# Fitting a nanobody to an aromatic patch between opposite charges

The site on this bacterial DUF6953 family protein poses a mixed chemical problem. Its helical surface exposes aromatic rings and valines, flanked by glutamates on one side and an arginine on the other. A binder has to cover the nonpolar surface without stranding the charges beside it.

Target sequence: MTTAAVAEWMLAQVRERGMLEQEVAVYAIFRQFGAEFTYTNENGSPAIARPVLNAFKRLSGDEVVWSRADRSWRLREHYDRVGRQQE

Starting nanobody: QVQLQESGGGTVQPGGSLKLSCSAAPEISSSIDIMGWFRQAPGQEREFVAGILLVFPRKYYADSVKGRFTISRDNAMNAVYLQMNSVKAEDTAVYYCAAGRFRSVRWRASDADYWGQGTQVTVSS

The two are predicted to dock like this:
Amino acid sequence: MTTAAVAEWMLAQVRERGMLEQEVAVYAIFRQFGAEFTYTNENGSPAIARPVLNAFKRLSGDEVVWSRADRSWRLREHYDRVGRQQE
Amino acid sequence: QVQLQESGGGTVQPGGSLKLSCSAAPEISSSIDIMGWFRQAPGQEREFVAGILLVFPRKYYADSVKGRFTISRDNAMNAVYLQMNSVKAEDTAVYYCAAGRFRSVRWRASDADYWGQGTQVTVSS
Repeated sequence: MTTAAVAEWMLAQVRERGMLEQEVAVYAIFRQFGAEFTYTNENGSPAIARPVLNAFKRLSGDEVVWSRADRSWRLREHYDRVGRQQE
Repeated sequence: QVQLQESGGGTVQPGGSLKLSCSAAPEISSSIDIMGWFRQAPGQEREFVAGILLVFPRKYYADSVKGRFTISRDNAMNAVYLQMNSVKAEDTAVYYCAAGRFRSVRWRASDADYWGQGTQVTVSS
């Protein structure tokens, strides 16, 4: 299993469902791809490994944005501001 | 063919405590990511109470029960528990054990794939 394969799976989820919640993603990545693609952050919470996030950012480009309020990735809309991070 | 079996309901005084149990049949273990409870008062829709992820020790609570209820699990018994402390009259309901895939952090009744038969909890003076 590779970081590229995990990133491809993440993009497919966003395209198929319109969004991907971070907590759902972390659980699914751990279960389907394994613990090496996750880590425990300082709060004791599971998180997606940085190499996976970097690969996902490169793969998804401008198509996907991060919603801070919903703690999720979704497809870009015409009203979104420039950049990945949205409110 | 009981896939989820809950127990522990009963009558309890306001401010008291009660513990509910739910066991999952082994044959559904590979089909579920989350177990927990919903409750239904007369004339109301089922509402989420608490849930626990089975692979991660991540727990979720409805705002109305935070700080009073605790969900936990016992891997050896393939069971989850709901410890209900400081109970109030509004906690009176039928409590249903539920299980299913983890599809959203806002787990809804429509997301559950398996249901128990329900156990009555009554909070009365």

Numbering runs sequentially along each chain rather than following an antibody scheme. All structures and binding outcomes here were computed, not measured.

In the starting model, the nanobody's L53, V55, F56 and F102 gathered around target Y27. Binder D33 formed a salt bridge with target R31, and binder R58 formed another with target E23. Binder S104 and V105 hydrogen-bonded to target E21, on a strand.

## 1. L54->M and Y60->A

With these two CDR2 mutations, the nanobody was predicted to bind better than the start. M54 grazed target Y27, where leucine had made no steady contact. A60 gave up the tyrosine's hydrogen bond to target E23, and binder S104 lost its bond to target E21. Those bonds were apparently dispensable, though neither mutation could be credited alone. Both were carried forward.

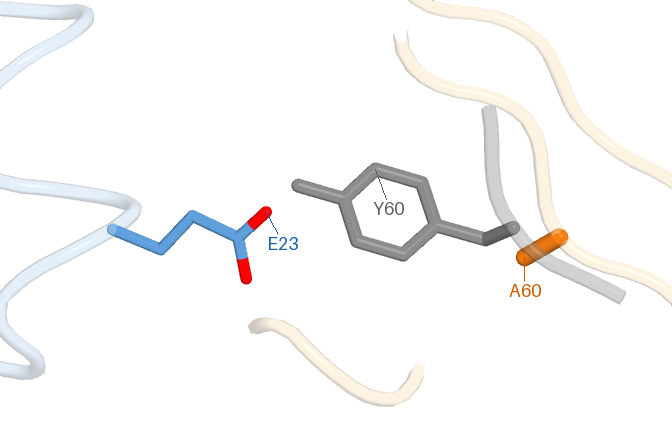
Y60->A near target E23, with the old side chain gray, the new one orange and target residues blue. These views use one predicted model apiece and draw its polar contacts as dashes; a bond that most other predictions lack is treated as absent in the text.

## 2. V55->I

This CDR2 mutation was computed to be favorable and joined the running best. Like valine, isoleucine rested against target Y27, F30 and R31, but it also made a backbone hydrogen bond to Y27. Binder D33 gained packing against target R31. The extra carbon may have filled the space better while preserving the branched shape.

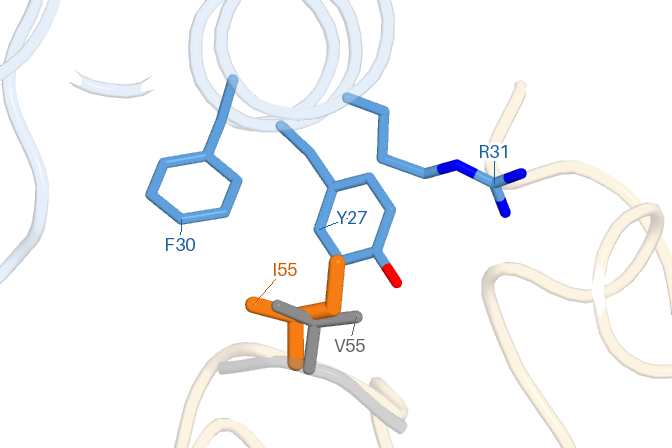
V55->I with target Y27, F30 and R31.

## 3. F56->L

Leucine at this CDR2 position ranked worse and was dropped. Phenylalanine had spanned target V26, Y27, F30 and P46, whereas leucine no longer reached V26. A broad ring probably covered this nonpolar patch more fully.

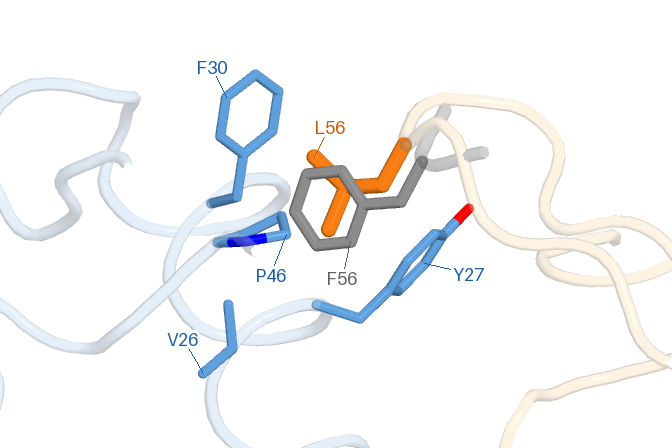
F56->L with target V26, Y27, F30 and P46.

## 4. S30->R

Predicted binding was essentially unchanged by this CDR1 mutation, which was not kept. In the running best, serine had no steady contact, while arginine made a backbone hydrogen bond to target R31. Such a bond needs no particular side chain, and the starting serine had made one too.

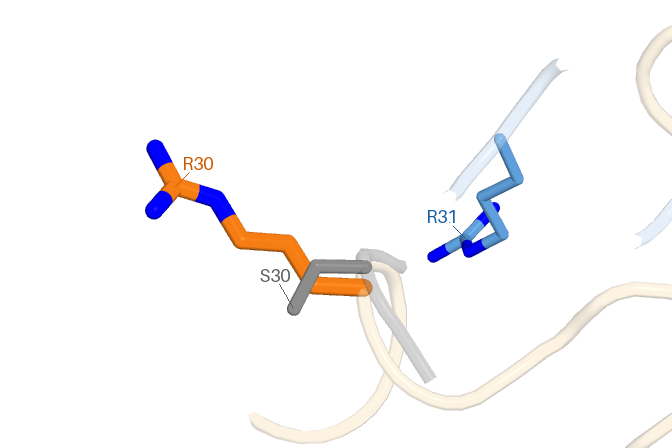
Binder S30->R with target R31.

## 5. L53->E

Glutamate in this CDR2 position was predicted to bind far worse and was discarded. Leucine's packing on target Y27 gave way to a hydrogen bond, and the interface rearranged. Binder P57 and R58 picked up target T40 and P46, respectively, but binder D33 and V105 lost their backbone hydrogen bonds. A carboxylate, costly to strip of water, seemed a poor substitute for leucine's close nonpolar fit.

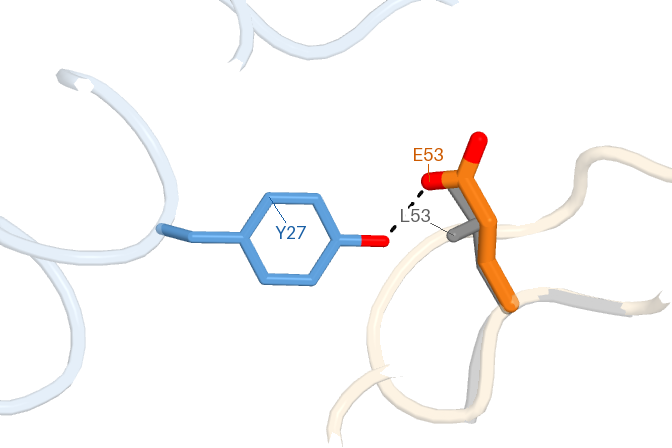
L53->E with target Y27, the old binder overlaid on the new pose.

## 6. L53->Q and F56->Y

Together, these CDR2 mutations ranked far worse, and neither was retained. Q53 still lay against target Y27, while Y56 kept target Y27, F30 and P46 but lost V26. Both brought polar groups into nonpolar contacts, a plausible cost that could not be divided between them.

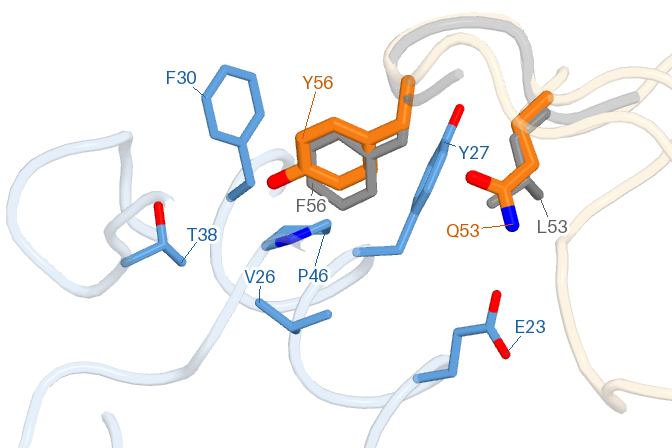
L53->Q and F56->Y with target E23, V26, Y27, F30, T38 and P46.

## 7. R58->Y and S104->R

Predicted binding was much weaker with this CDR2 and CDR3 pair, so the running best stood. Binder R58 had packed and formed a salt bridge with target E23, while S104 had only brushed target E21 and V24. The variant could not be docked reliably, leaving its contacts unknown. Losing the charge at 58 was a possible cause, but this variant did not isolate it.

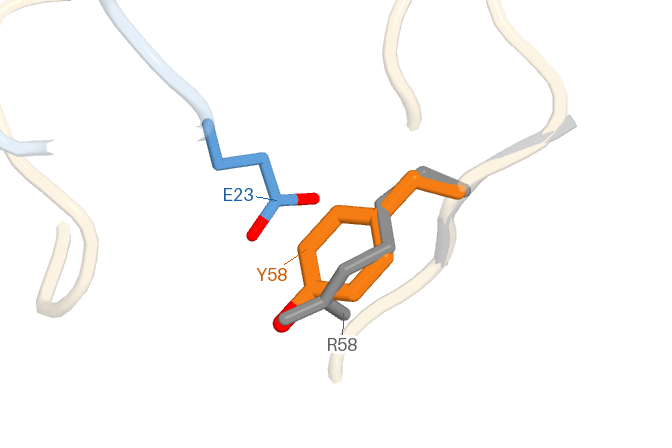
R58->Y with target E23, the variant overlaid on the earlier design's pose.

## 8. L53->V

This CDR2 mutation was computed to be strongly unfavorable and was set aside. Leucine had rested on target Y27, but with valine no dependable binding pose emerged. Since valine is also nonpolar, hydrophobicity alone seemed insufficient, and leucine's length and shape probably mattered.

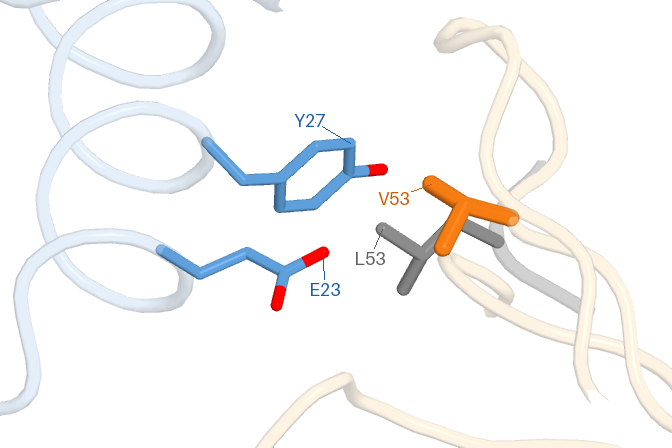
L53->V with target E23 and Y27.

## 9. D33->N

Asparagine at this CDR1 position ranked far worse and was rejected. Aspartate had packed against target Y27 and R31, with a backbone hydrogen bond to the former and a salt bridge to the latter. The variant's placement was too uncertain to read contacts from. Because asparagine is nearly the same size but neutral, the missing charge was the likeliest explanation.

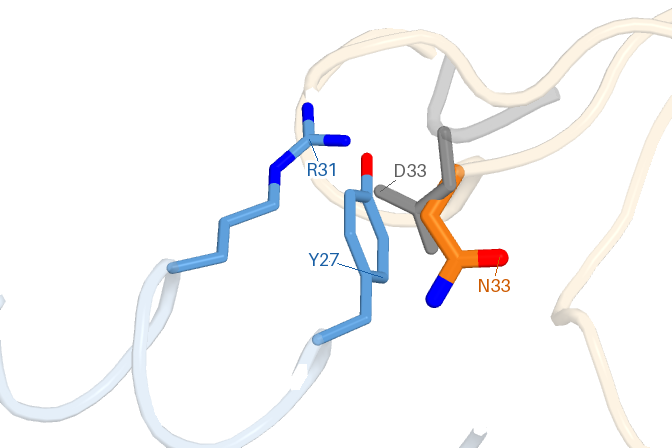
D33->N with target Y27 and R31.

## 10. V105->L

The nanobody was predicted to bind much worse with this CDR3 mutation, and valine stayed. V105 had lain against target E21 and E23 and made a backbone hydrogen bond to E21. Leucine retained only the E23 contact. Its greater length may have pushed the loop away from the target strand.

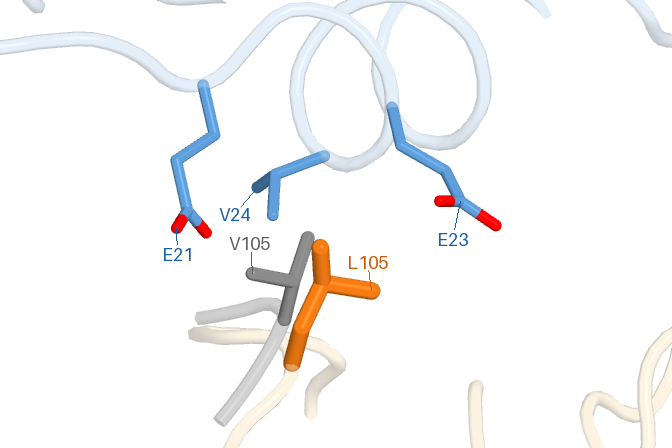
V105->L with target E21, E23 and V24.

## 11. R103->W

Tryptophan in this CDR3 position made predicted binding far weaker and was not adopted. Binder R103 had sat near target R17, a potentially repulsive pairing, yet replacing it left no trustworthy pose. The contacts did not explain the loss, though the bulky ring may have disturbed the loop.

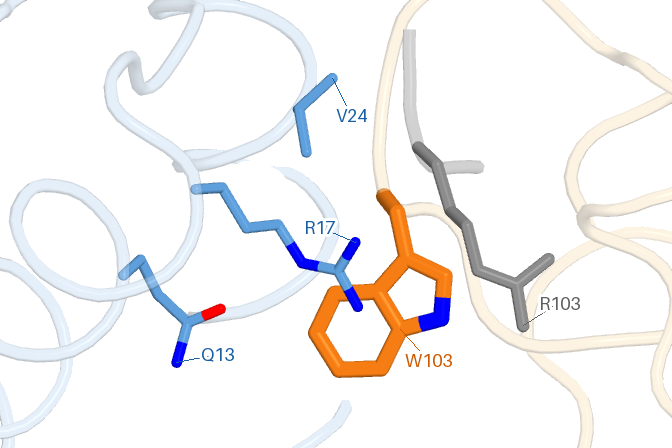
R103->W with target Q13, R17 and V24.

## 12. I32->D and R58->Y

This CDR1 and CDR2 combination ranked worse and was not carried forward. D32 lacked isoleucine's faint contact with target Y27, and Y58 lay against target E23 without a salt bridge. Binder D33 traded its backbone hydrogen bond to Y27 for another hydrogen bond and stopped packing on target R31, while binder I55 lost its packing on Y27. Either mutation could have contributed.

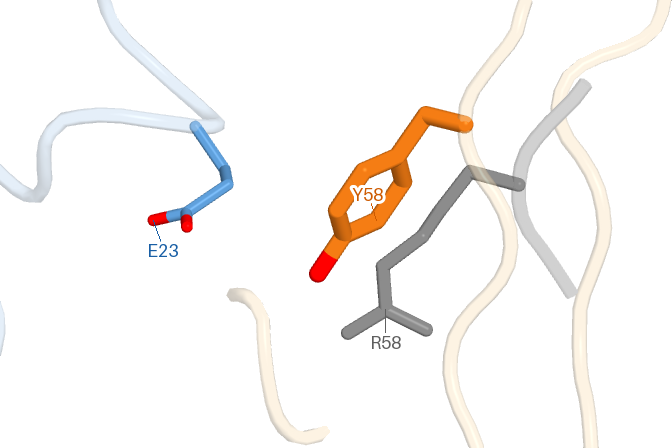
R58->Y with target E23.

## 13. S104->R

On its own, this CDR3 mutation was predicted to bind better, and the variant became the running best. Arginine, like serine, only skimmed target E21 and V24, and binder D33 lost its packing on target R31. The contacts offered no clear explanation, although longer-range attraction to the glutamates was possible. The result pointed to R58->Y, or the combination, as the problem in variant 7.

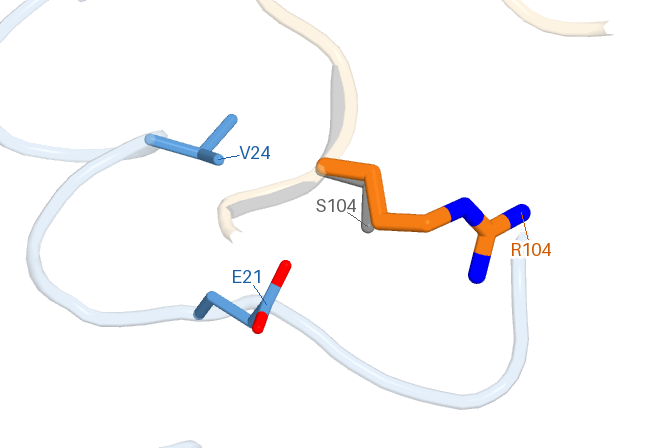
S104->R with target E21 and V24.

## 14. S31->R

This CDR1 mutation ranked about level with the running best and was left out. Neither serine nor arginine steadily touched the target, consistent with a position outside the interface. Binder D33 regained its packing on target R31 without apparent benefit.

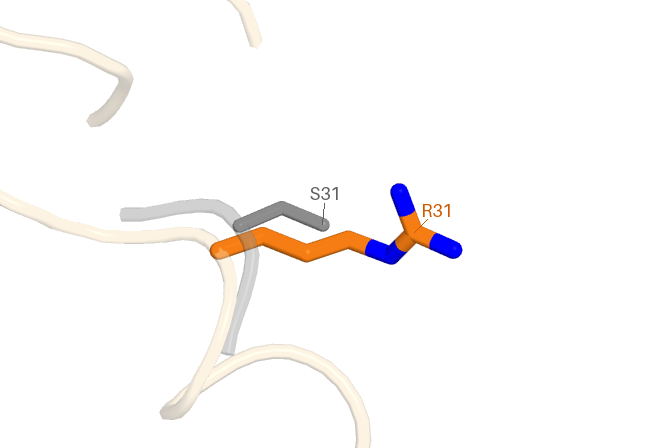
Binder S31->R, with no target residue close enough to draw.

## 15. R58->N

Asparagine at this CDR2 site was computed to be highly unfavorable, so arginine remained. The salt bridge to target E23 disappeared, and N58 instead hydrogen-bonded to the backbone of target G44. Taken with both tyrosine variants, this suggested that the position needed a long, positively charged side chain.

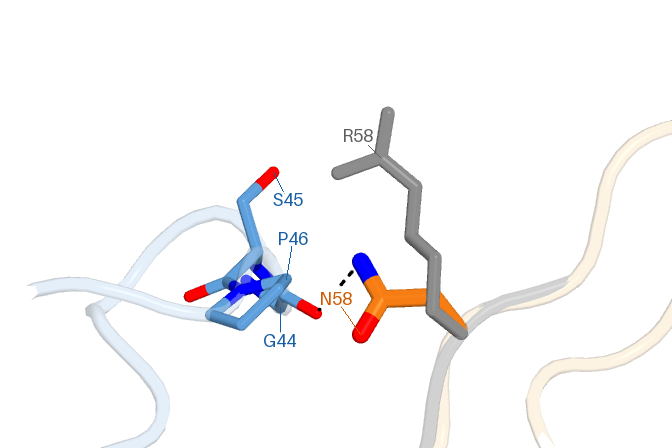
R58->N with target G44, S45 and P46, the old binder overlaid on the new pose.

## 16. P57->G

Predicted binding was stronger with this CDR2 mutation, and it was kept. Neither residue made steady contact with the target, and binder V105 lost its packing on target E23, so the contacts did not account for the gain. Glycine may have freed the backbone between binder F56 and R58.

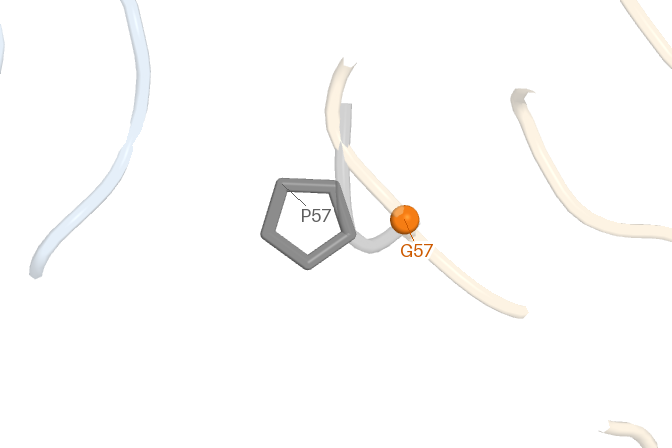
P57->G, with no target residue close enough to draw.

## The resulting design and what the target wants

The overall best was variant 16, carrying L54->M, V55->I, P57->G, Y60->A and S104->R. It ranked far better than the start and had a confidently predicted interface.

Final sequence: QVQLQESGGGTVQPGGSLKLSCSAAPEISSSIDIMGWFRQAPGQEREFVAGILMIFGRKAYADSVKGRFTISRDNAMNAVYLQMNSVKAEDTAVYYCAAGRFRRVRWRASDADYWGQGTQVTVSS

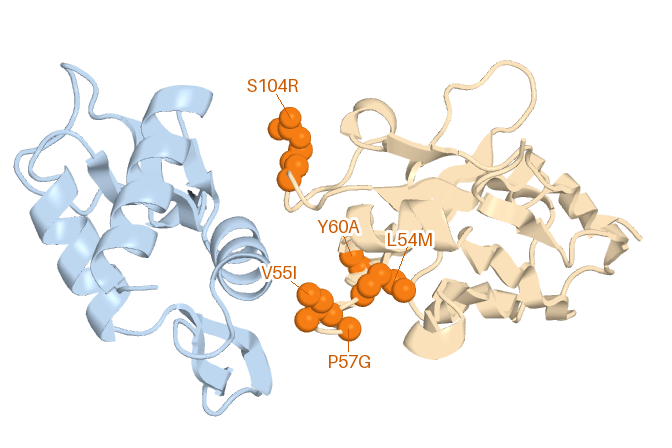
The final complex, with the target pale blue, the binder pale orange and side chains that differ from the start as orange spheres.

The predictions favor a closely fitted nonpolar cluster around target Y27 and F30: binder leucine at 53, isoleucine at 55 and phenylalanine at 56, whose ring also reaches target V26 and P46. Binder F102 covers target E23, V24 and Y27, but was never varied.

On either side, they favor complementary charges, with binder D33 against target R31 and binder R58 against target E23. In CDR3, they prefer a compact valine at 105, whose backbone bonds to target E21. They also favor arginine at 104 and glycine at 57, for reasons the contacts leave open.

The changes to avoid, by these predictions, are shrinking binder 53 or 56, adding polarity to that cluster, neutralizing either salt bridge, lengthening 105 and placing tryptophan at 103. Arginine at binder 30 or 31 offers no expected gain.